Biochemist: The target is an acyl carrier protein from Myxococcota.

Target sequence: MQRSELFEMFQRMATEIAEKDFSGVTQDSNIQELGLDSLSTLELVGAMERELGVQIPDEQLVGIQTVGQLLELVENRMA

Starting minibinder: SERRRRIRRKAERLVRSGDSPAEIRRRAARIVSYLQIKIEAAGGGEEAESLRQELDEFQRIFEALLA

Backbone model:
Amino acid sequence: MQRSELFEMFQRMATEIAEKDFSGVTQDSNIQELGLDSLSTLELVGAMERELGVQIPDEQLVGIQTVGQLLELVENRMA
Amino acid sequence: SERRRRIRRKAERLVRSGDSPAEIRRRAARIVSYLQIKIEAAGGGEEAESLRQELDEFQRIFEALLA
């Protein structure tokens, strides 16, 4: 799956979970500054895991700050 | 408060997700574990305390919704 497809998935799921518009987000965007608190972030990650059939250790999620970092973790688990 | 309302909405979404009760509890357990890891990574202070309050509020609300 291409990075652009993962990014679009992030945007759609984040919009549903946080109930706000994420069309202006970039991969450099800080997840917390987007308004995704810890619970919303884990909800989003869980939704991506279920859709893509991957599992990301929670320890790796704790250090993530940007959208690009999150997508990189997801990509690494797809390999 | 706004934080408490957000936590309630998330707990309600999980309980009303359509998943089995076992799956709902597994997803809740992951939330608890994730918050505990974040608390440990925060190393104490106001951030850790805020995360502990979030964890406690989630657990209280989640269990109340399942009762």
């Amino acid at each position: 799956m291409q990075r652009s497809e993962l990014f679009e998935m992030f945007q759609r799921m984040a919009t549903e979970i946080a109930e706000k518009d994420f069309s202006g987000v970039t991969q450099d965007s800080n997840i917390q500054e987007l308004g995704l608190d810890s619970l919303s972030t884990l909800e989003l990650v869980g939704a991506m895991e279920r859709e893509l059939g991957v599992q990301i250790p929670d320890e790796q999620l704790v250090g993530i700050q940007t959208v690009g970092q999150l997508l990189e973790l997801v990509e690494n688990r797809m390999a | 408060s706004e934080r408490r309302r957000r936590i309630r909405r998330k707990a309600e979404r999980l309980v009303r997700s359509g998943d089995s009760p076992a799956e709902i509890r597994r997803r809740a357990a992951r939330i608890v574990s994730y918050l505990q890891i974040k608390i440990e990574a925060a190393g104490g202070g106001e951030e850790a305390e805020s995360l502990r309050q979030e964890l406690d509020e989630f657990q209280r609300i989640f269990e109340a919704l399942l009762a």

Every structure and every effect on binding discussed here is computed rather than measured.

The first step makes two replacements in the binder, Arg6→His and Arg30→Glu. What happens?

Structural biologist: Predicted affinity is far lower, so the starting sequence remains the working design. Arg6, on helix 1, forms a salt bridge with target Asp37. Arg30, on helix 2, lies against target Leu42, pairs with Glu49 and Asp58, and hydrogen-bonds to the Ile56 backbone. Glutamate would probably be repelled there, but the variant cannot be placed reliably, and either replacement could contribute.

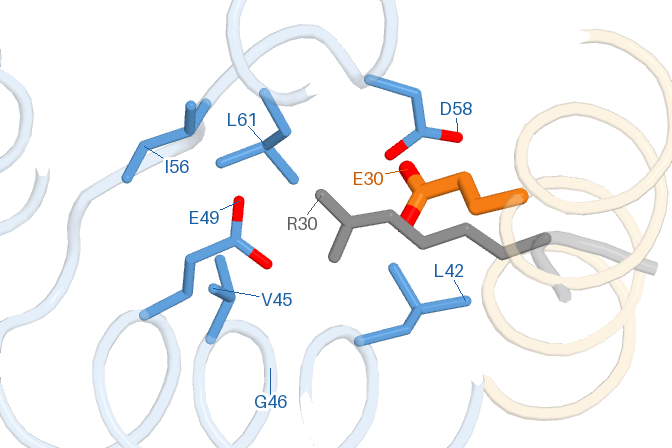
Arg30→Glu near target Leu42, Glu49, Ile56 and Asp58, with the old side chain gray, the new one orange and target residues blue. Only one of the repeated predictions is pictured each time, with dashes for its possible hydrogen bonds; the text follows the consensus of the predictions, so the two can differ.

Biochemist: What about Arg6→Tyr with Arg27→Tyr?

Structural biologist: By the model, this variant is less likely to bind, and it is dropped. Tyr6 rests on target Asp37 and hydrogen-bonds to it and Ser40, but the salt bridge is gone. Tyr27, on helix 2, removes a positive charge near target Arg50 and contacts Gly46 and Arg50. Meanwhile, binder Lys38 loses target Val62. The gains may not repay those losses.

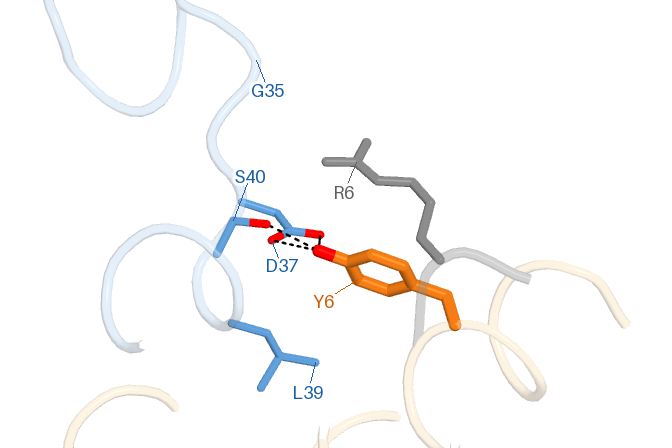
Arg6→Tyr beside target Asp37, Leu39 and Ser40.

Biochemist: How does Arg30→Ile fare with Leu51→Met?

Structural biologist: Predicted affinity is much lower, and neither is kept. Leu51, on helix 3, only grazes target Ser38, whereas isoleucine at 30 cannot reproduce arginine's salt bridges or side-chain hydrogen bond. That makes position 30 the likelier cause, although it is not changed alone and there is no trustworthy bound structure.

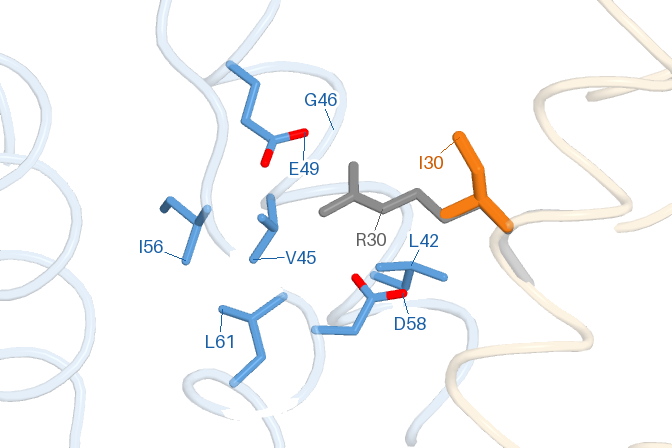
Arg30→Ile, overlaid on the earlier design's pose, near target Leu42, Glu49 and Asp58.

Biochemist: And Ser33→Arg alone?

Structural biologist: Predicted affinity is about the same, so serine stays. This helix 2 position goes from brushing target Asp58 to forming a salt bridge with it. Perhaps that adds little because binder Arg30 already pairs with the same carboxylate.

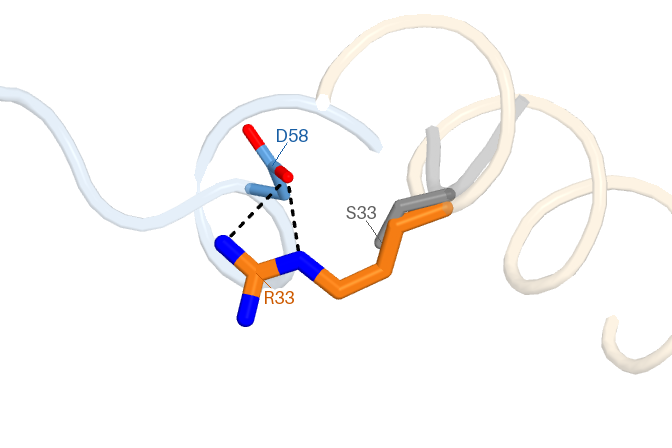
Ser33→Arg beside target Asp58.

Biochemist: What does Ile37→Leu do, a turn further along?

Structural biologist: It gives higher predicted affinity and enters the working design. Isoleucine contacts only target Val62, while leucine also reaches Asp58 and Glu59. The two are equal in size, but leucine branches further from the backbone, which apparently suits this surface. It also generally favors a helix more.

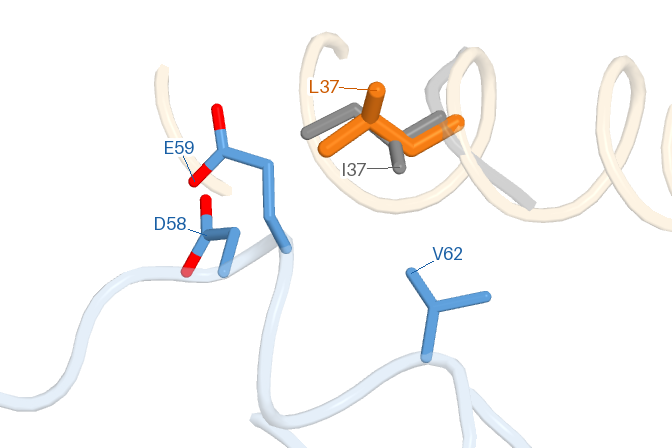
Ile37→Leu with target Asp58, Glu59 and Val62.

Biochemist: The next step pairs Arg13→Lys with Ile31→Ala. What is the result?

Structural biologist: The model makes it more likely to bind, and both carry forward. Lys13, on helix 1, preserves arginine's packing and salt bridge with target Glu43. Ala31, on helix 2, gives up isoleucine's packing on target Leu42 and only skims it and Leu39. However, binder Leu35 and Phe58 now meet Leu39. A smaller residue may let these neighbors settle closer, though the two replacements are not separated.

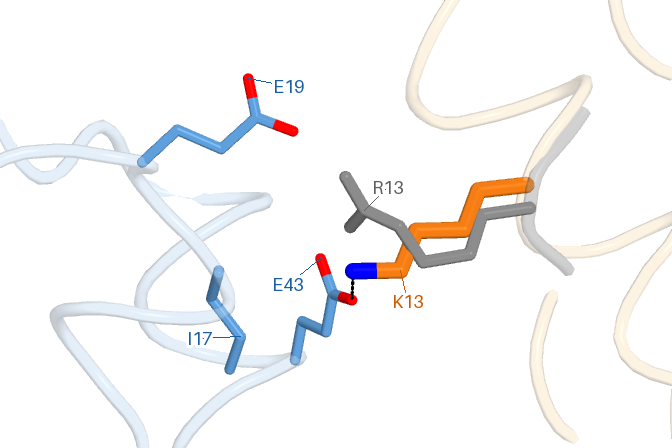
Arg13→Lys near target Ile17, Glu19 and Glu43.

Biochemist: What follows from Ile7→Gln and Ala31→Phe?

Structural biologist: Far lower predicted affinity, so both are discarded. On helix 1, Gln7 loses isoleucine's hydrophobic contact with target Leu39. Phe31 presses against target Ser38, Leu39 and Leu42, and the surrounding contacts shift. Binder Lys10 leaves target Ser40 for Asp37, and binder Arg27 displaces Lys13 as the salt-bridge partner of target Glu43. The ring may be forcing a poorer fit.

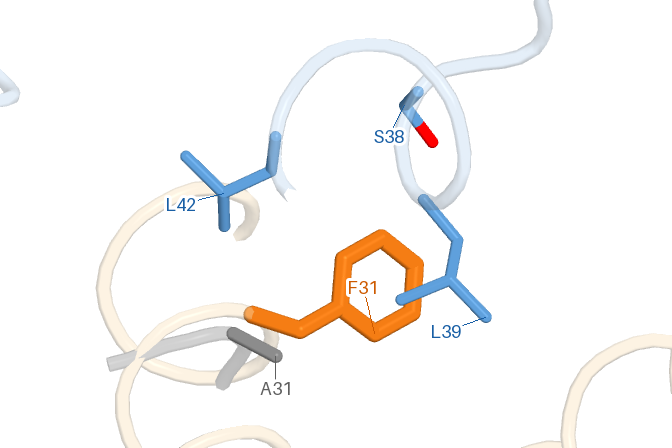
Ala31→Phe with target Ser38, Leu39 and Leu42.

Biochemist: How does Ser33→Arg behave in the current working design?

Structural biologist: Again, predicted affinity hardly moves, and it is not adopted. Serine has no stable target contact here. Arginine merely grazes target Asp58, while binder Tyr34 loses its contact with that residue.

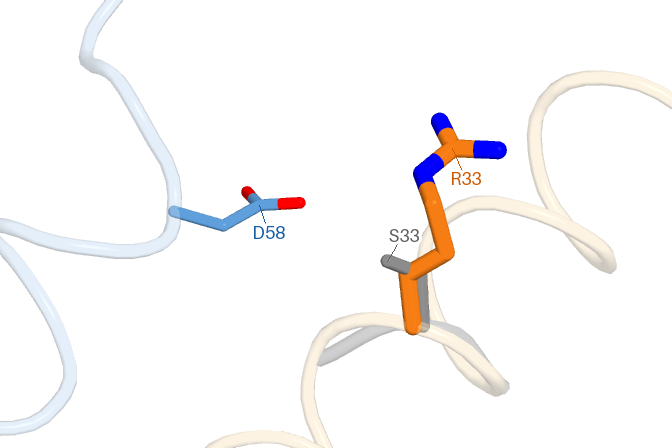
Ser33→Arg near target Asp58.

Biochemist: What about Leu37→Asn together with Glu54→Tyr?

Structural biologist: Predicted affinity is lower, so the working design stands. Asn37 retains target Val62 but loses Asp58 and Glu59, and binder Tyr34 also loses Asp58. On helix 3, Tyr54 replaces a like-charge encounter with target Asp37 with packing and a hydrogen bond. It still touches target Leu39 but no longer bonds to its backbone. The lost packing around position 37 may outweigh any relief at 54.

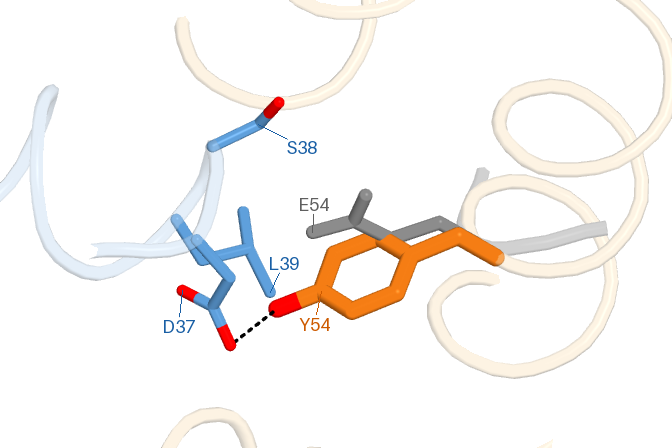
Glu54→Tyr beside target Asp37, Ser38 and Leu39.

Biochemist: And Glu57→Asp with Leu66→Thr, both on helix 3?

Structural biologist: This pair is more likely to bind, by the model, and both join the working design. Neither position has a persistent target contact before or after, so the contacts do not explain the gain.

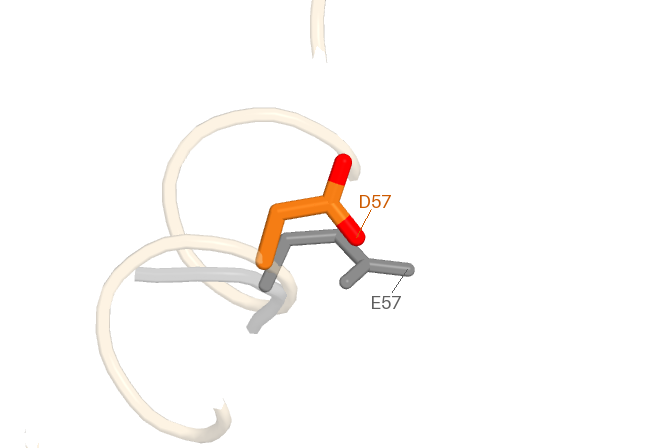
Glu57→Asp, with no target residue near enough to draw.

Biochemist: What does Ala31→Phe do on its own?

Structural biologist: Predicted affinity falls sharply, and alanine stays. Where alanine lightly touches target Leu39 and Leu42, phenylalanine packs against both and Glu43. This time the loss belongs to one replacement. I infer that there is too little room for a ring, so the added contact reflects crowding.

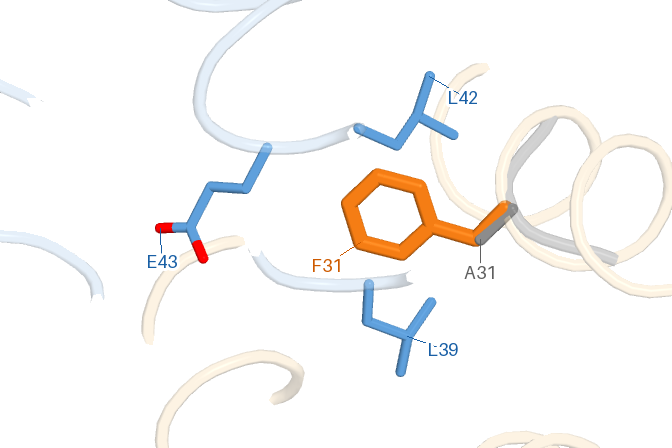
Ala31→Phe with target Leu39, Leu42 and Glu43.

Biochemist: This step combines Lys13→Leu, Leu35→Gln, Leu37→Met and Leu51→Gln. How does it come out?

Structural biologist: Much less likely to bind, according to the model, and none is retained. Leu13 loses the salt bridge to target Glu43. Gln35, on helix 2, still meets target Leu39, but brings a polar amide to a hydrophobic partner. Met37 keeps target Asp58 and Val62 while losing Glu59, and Gln51 only brushes target Gln32 and Ser38. Binder Lys38 also loses Ser38. Several costs may add up.

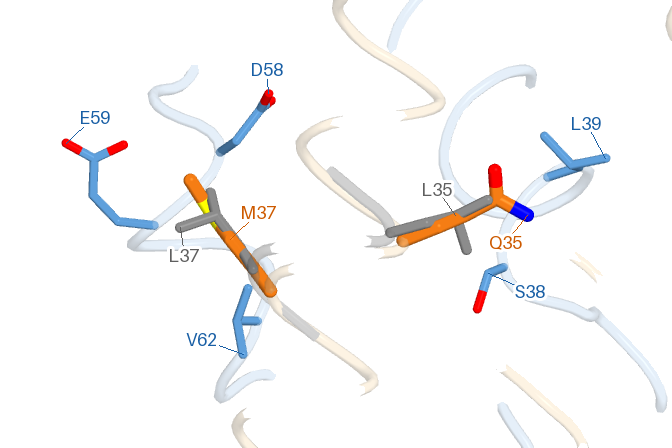
Leu37→Met and Leu35→Gln near target Leu39, Asp58, Glu59 and Val62.

Biochemist: What of Arg9→Lys, Tyr34→Ile, Leu37→Phe and Phe58→Leu?

Structural biologist: Predicted affinity is far lower, and all are left behind. In the working design, Tyr34 on helix 2 spans target Ser38, Leu42, Asp58 and Leu61. Leu37 sits alongside, Phe58 on helix 3 covers target Leu39, and Arg9 has no regular partner. Reshaping so much packing plausibly spoils the fit, but the variant's placement is too uncertain to say how.

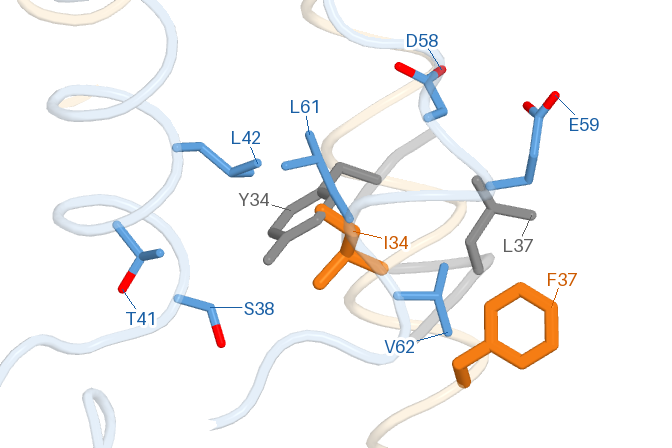
Tyr34→Ile and Leu37→Phe near target Ser38, Leu42, Leu61 and Val62.

Biochemist: How about Arg9→Ala, Asp19→Leu and Tyr34→Phe?

Structural biologist: Predicted affinity is essentially level, so the working design is unchanged. Phe34 keeps tyrosine's partners, suggesting that the hydroxyl is dispensable. Position 9 on helix 1 and position 19 in a loop stay clear of the target. Elsewhere, binder Arg27 gains packing on target Arg50, and binder Lys13 loses packing on Glu43.

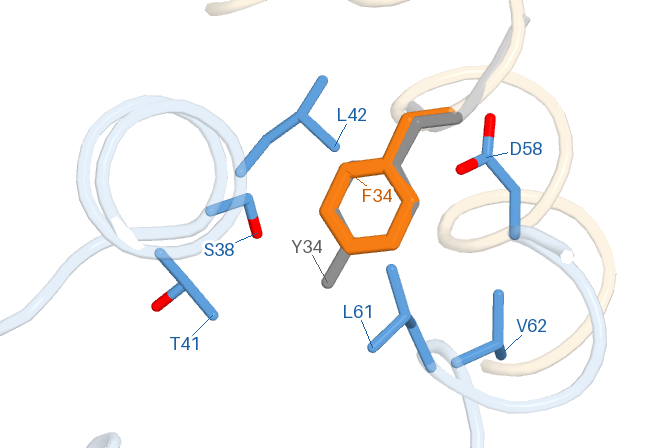
Tyr34→Phe with target Ser38, Leu42, Asp58 and Leu61.

Biochemist: And Ser33→Arg, Tyr34→Phe and Glu54→Thr together?

Structural biologist: Predicted affinity is higher, and all three are adopted. Arg33 just reaches target Asp58, while Phe34 trades that residue for Val62. Thr54 stays against target Leu39, giving up the backbone hydrogen bond but removing a negative charge beside Asp37. Binder Lys38 and Phe58 lose target Ser38 and Leu39, respectively. Since the other two replacements appear in neutral steps, relief of repulsion at 54 is a reasonable but unisolated explanation.

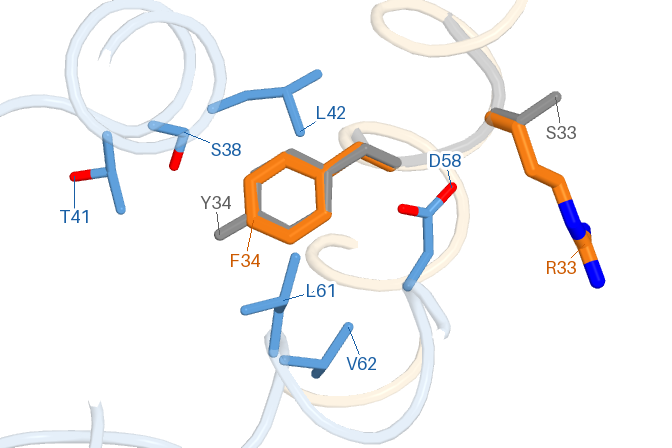
Tyr34→Phe and Ser33→Arg near target Leu42, Asp58, Leu61 and Val62.

Biochemist: What happens with Ser20→Pro in the loop and Ala28→Gly in helix 2?

Structural biologist: The model finds binding about as likely as before, and neither is kept. Neither position engages the target in either form, although binder Phe58 regains target Leu39.

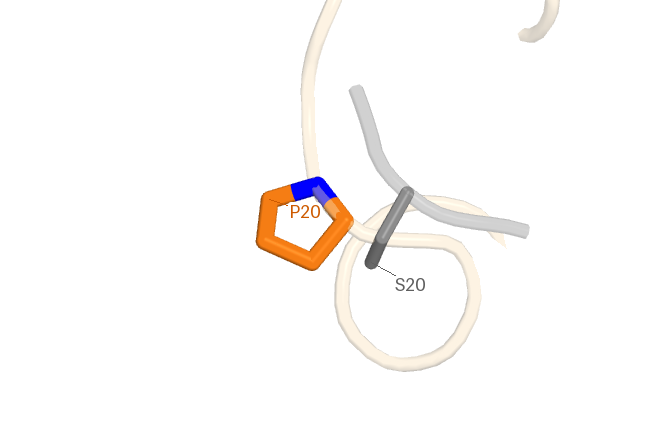
Ser20→Pro, with no target residue close enough to show.

Biochemist: What about Ile7→Val, Ala11→Val, Asp19→Leu and Ala22→Gly?

Structural biologist: Together they raise predicted affinity and pass into the working design. Val7 only skims target Leu39, as isoleucine does by this stage, and the other positions make no lasting target contact. Binder Phe58 gains packing on Leu39, and Arg27 on target Arg50. The benefit may be an indirect adjustment of the helices, with no single replacement identifiable as its source.

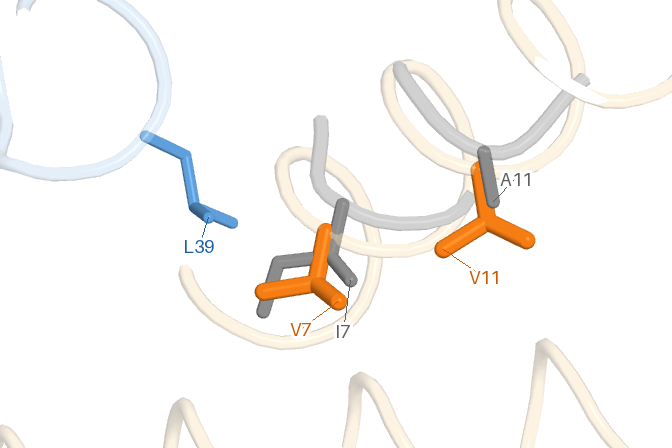
Ile7→Val and Ala11→Val with target Leu39.

Biochemist: And Ala41→Leu, on helix 2?

Structural biologist: There is no appreciable change in predicted affinity, so alanine remains. Leucine turns a glancing contact with target Val62 into real packing, but binder Phe34, Leu37 and Lys38 already meet that valine, perhaps leaving little to gain.

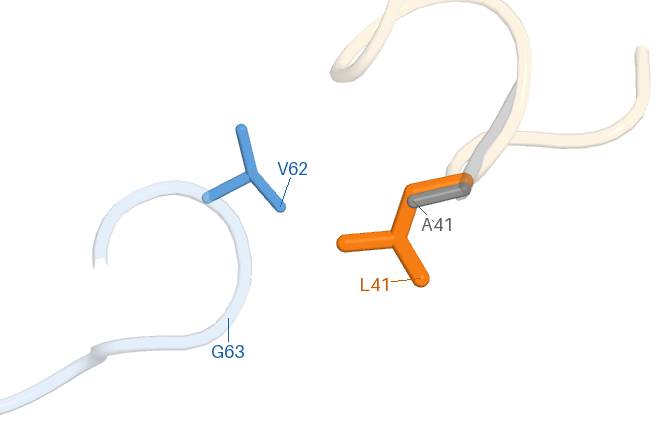
Ala41→Leu beside target Val62 and Gly63.

Biochemist: Which design is best overall?

Structural biologist: The working design carrying Ile7→Val, Ala11→Val, Arg13→Lys, Asp19→Leu, Ala22→Gly, Ile31→Ala, Ser33→Arg, Tyr34→Phe, Ile37→Leu, Glu54→Thr, Glu57→Asp and Leu66→Thr. Its predicted affinity is far higher than the starting design's, and its interface is modelled with confidence.

Final sequence: SERRRRVRRKVEKLVRSGLSPGEIRRRAARAVRFLQLKIEAAGGGEEAESLRQTLDDFQRIFEALTA

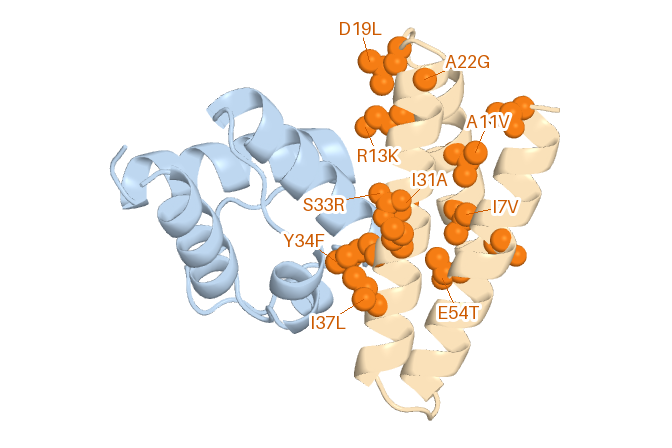
The whole final complex, with the target pale blue, the binder pale orange and side chains that differ from the start as orange spheres.

Biochemist: So what does this target want from a binder?

Structural biologist: The predictions favor a well-fitted hydrophobic center bordered by positive charges. Binder position 34 suits an aromatic ring against target Ser38, Leu42 and Leu61, and position 37 suits leucine across Asp58, Glu59 and Val62. Binder Leu35, Thr54 and Phe58 surround target Leu39, with a small residue at 31 apparently leaving them room.

Around that center, binder Arg30 pairs with target Glu49 and Asp58, Lys10 and Lys13 with target Glu43, and Arg9 with target Glu19. A small, uncharged residue at 54 seems to suit the neighboring target Asp37.

The clearest thing to avoid is a bulky ring at 31. Combined replacements also argue against removing Arg30, losing the positive charge at 13 or the ring at 34, and putting polar amides at 35 or 37. Extra contacts to residues already engaged, as from 33 or 41, bring little predicted benefit on their own.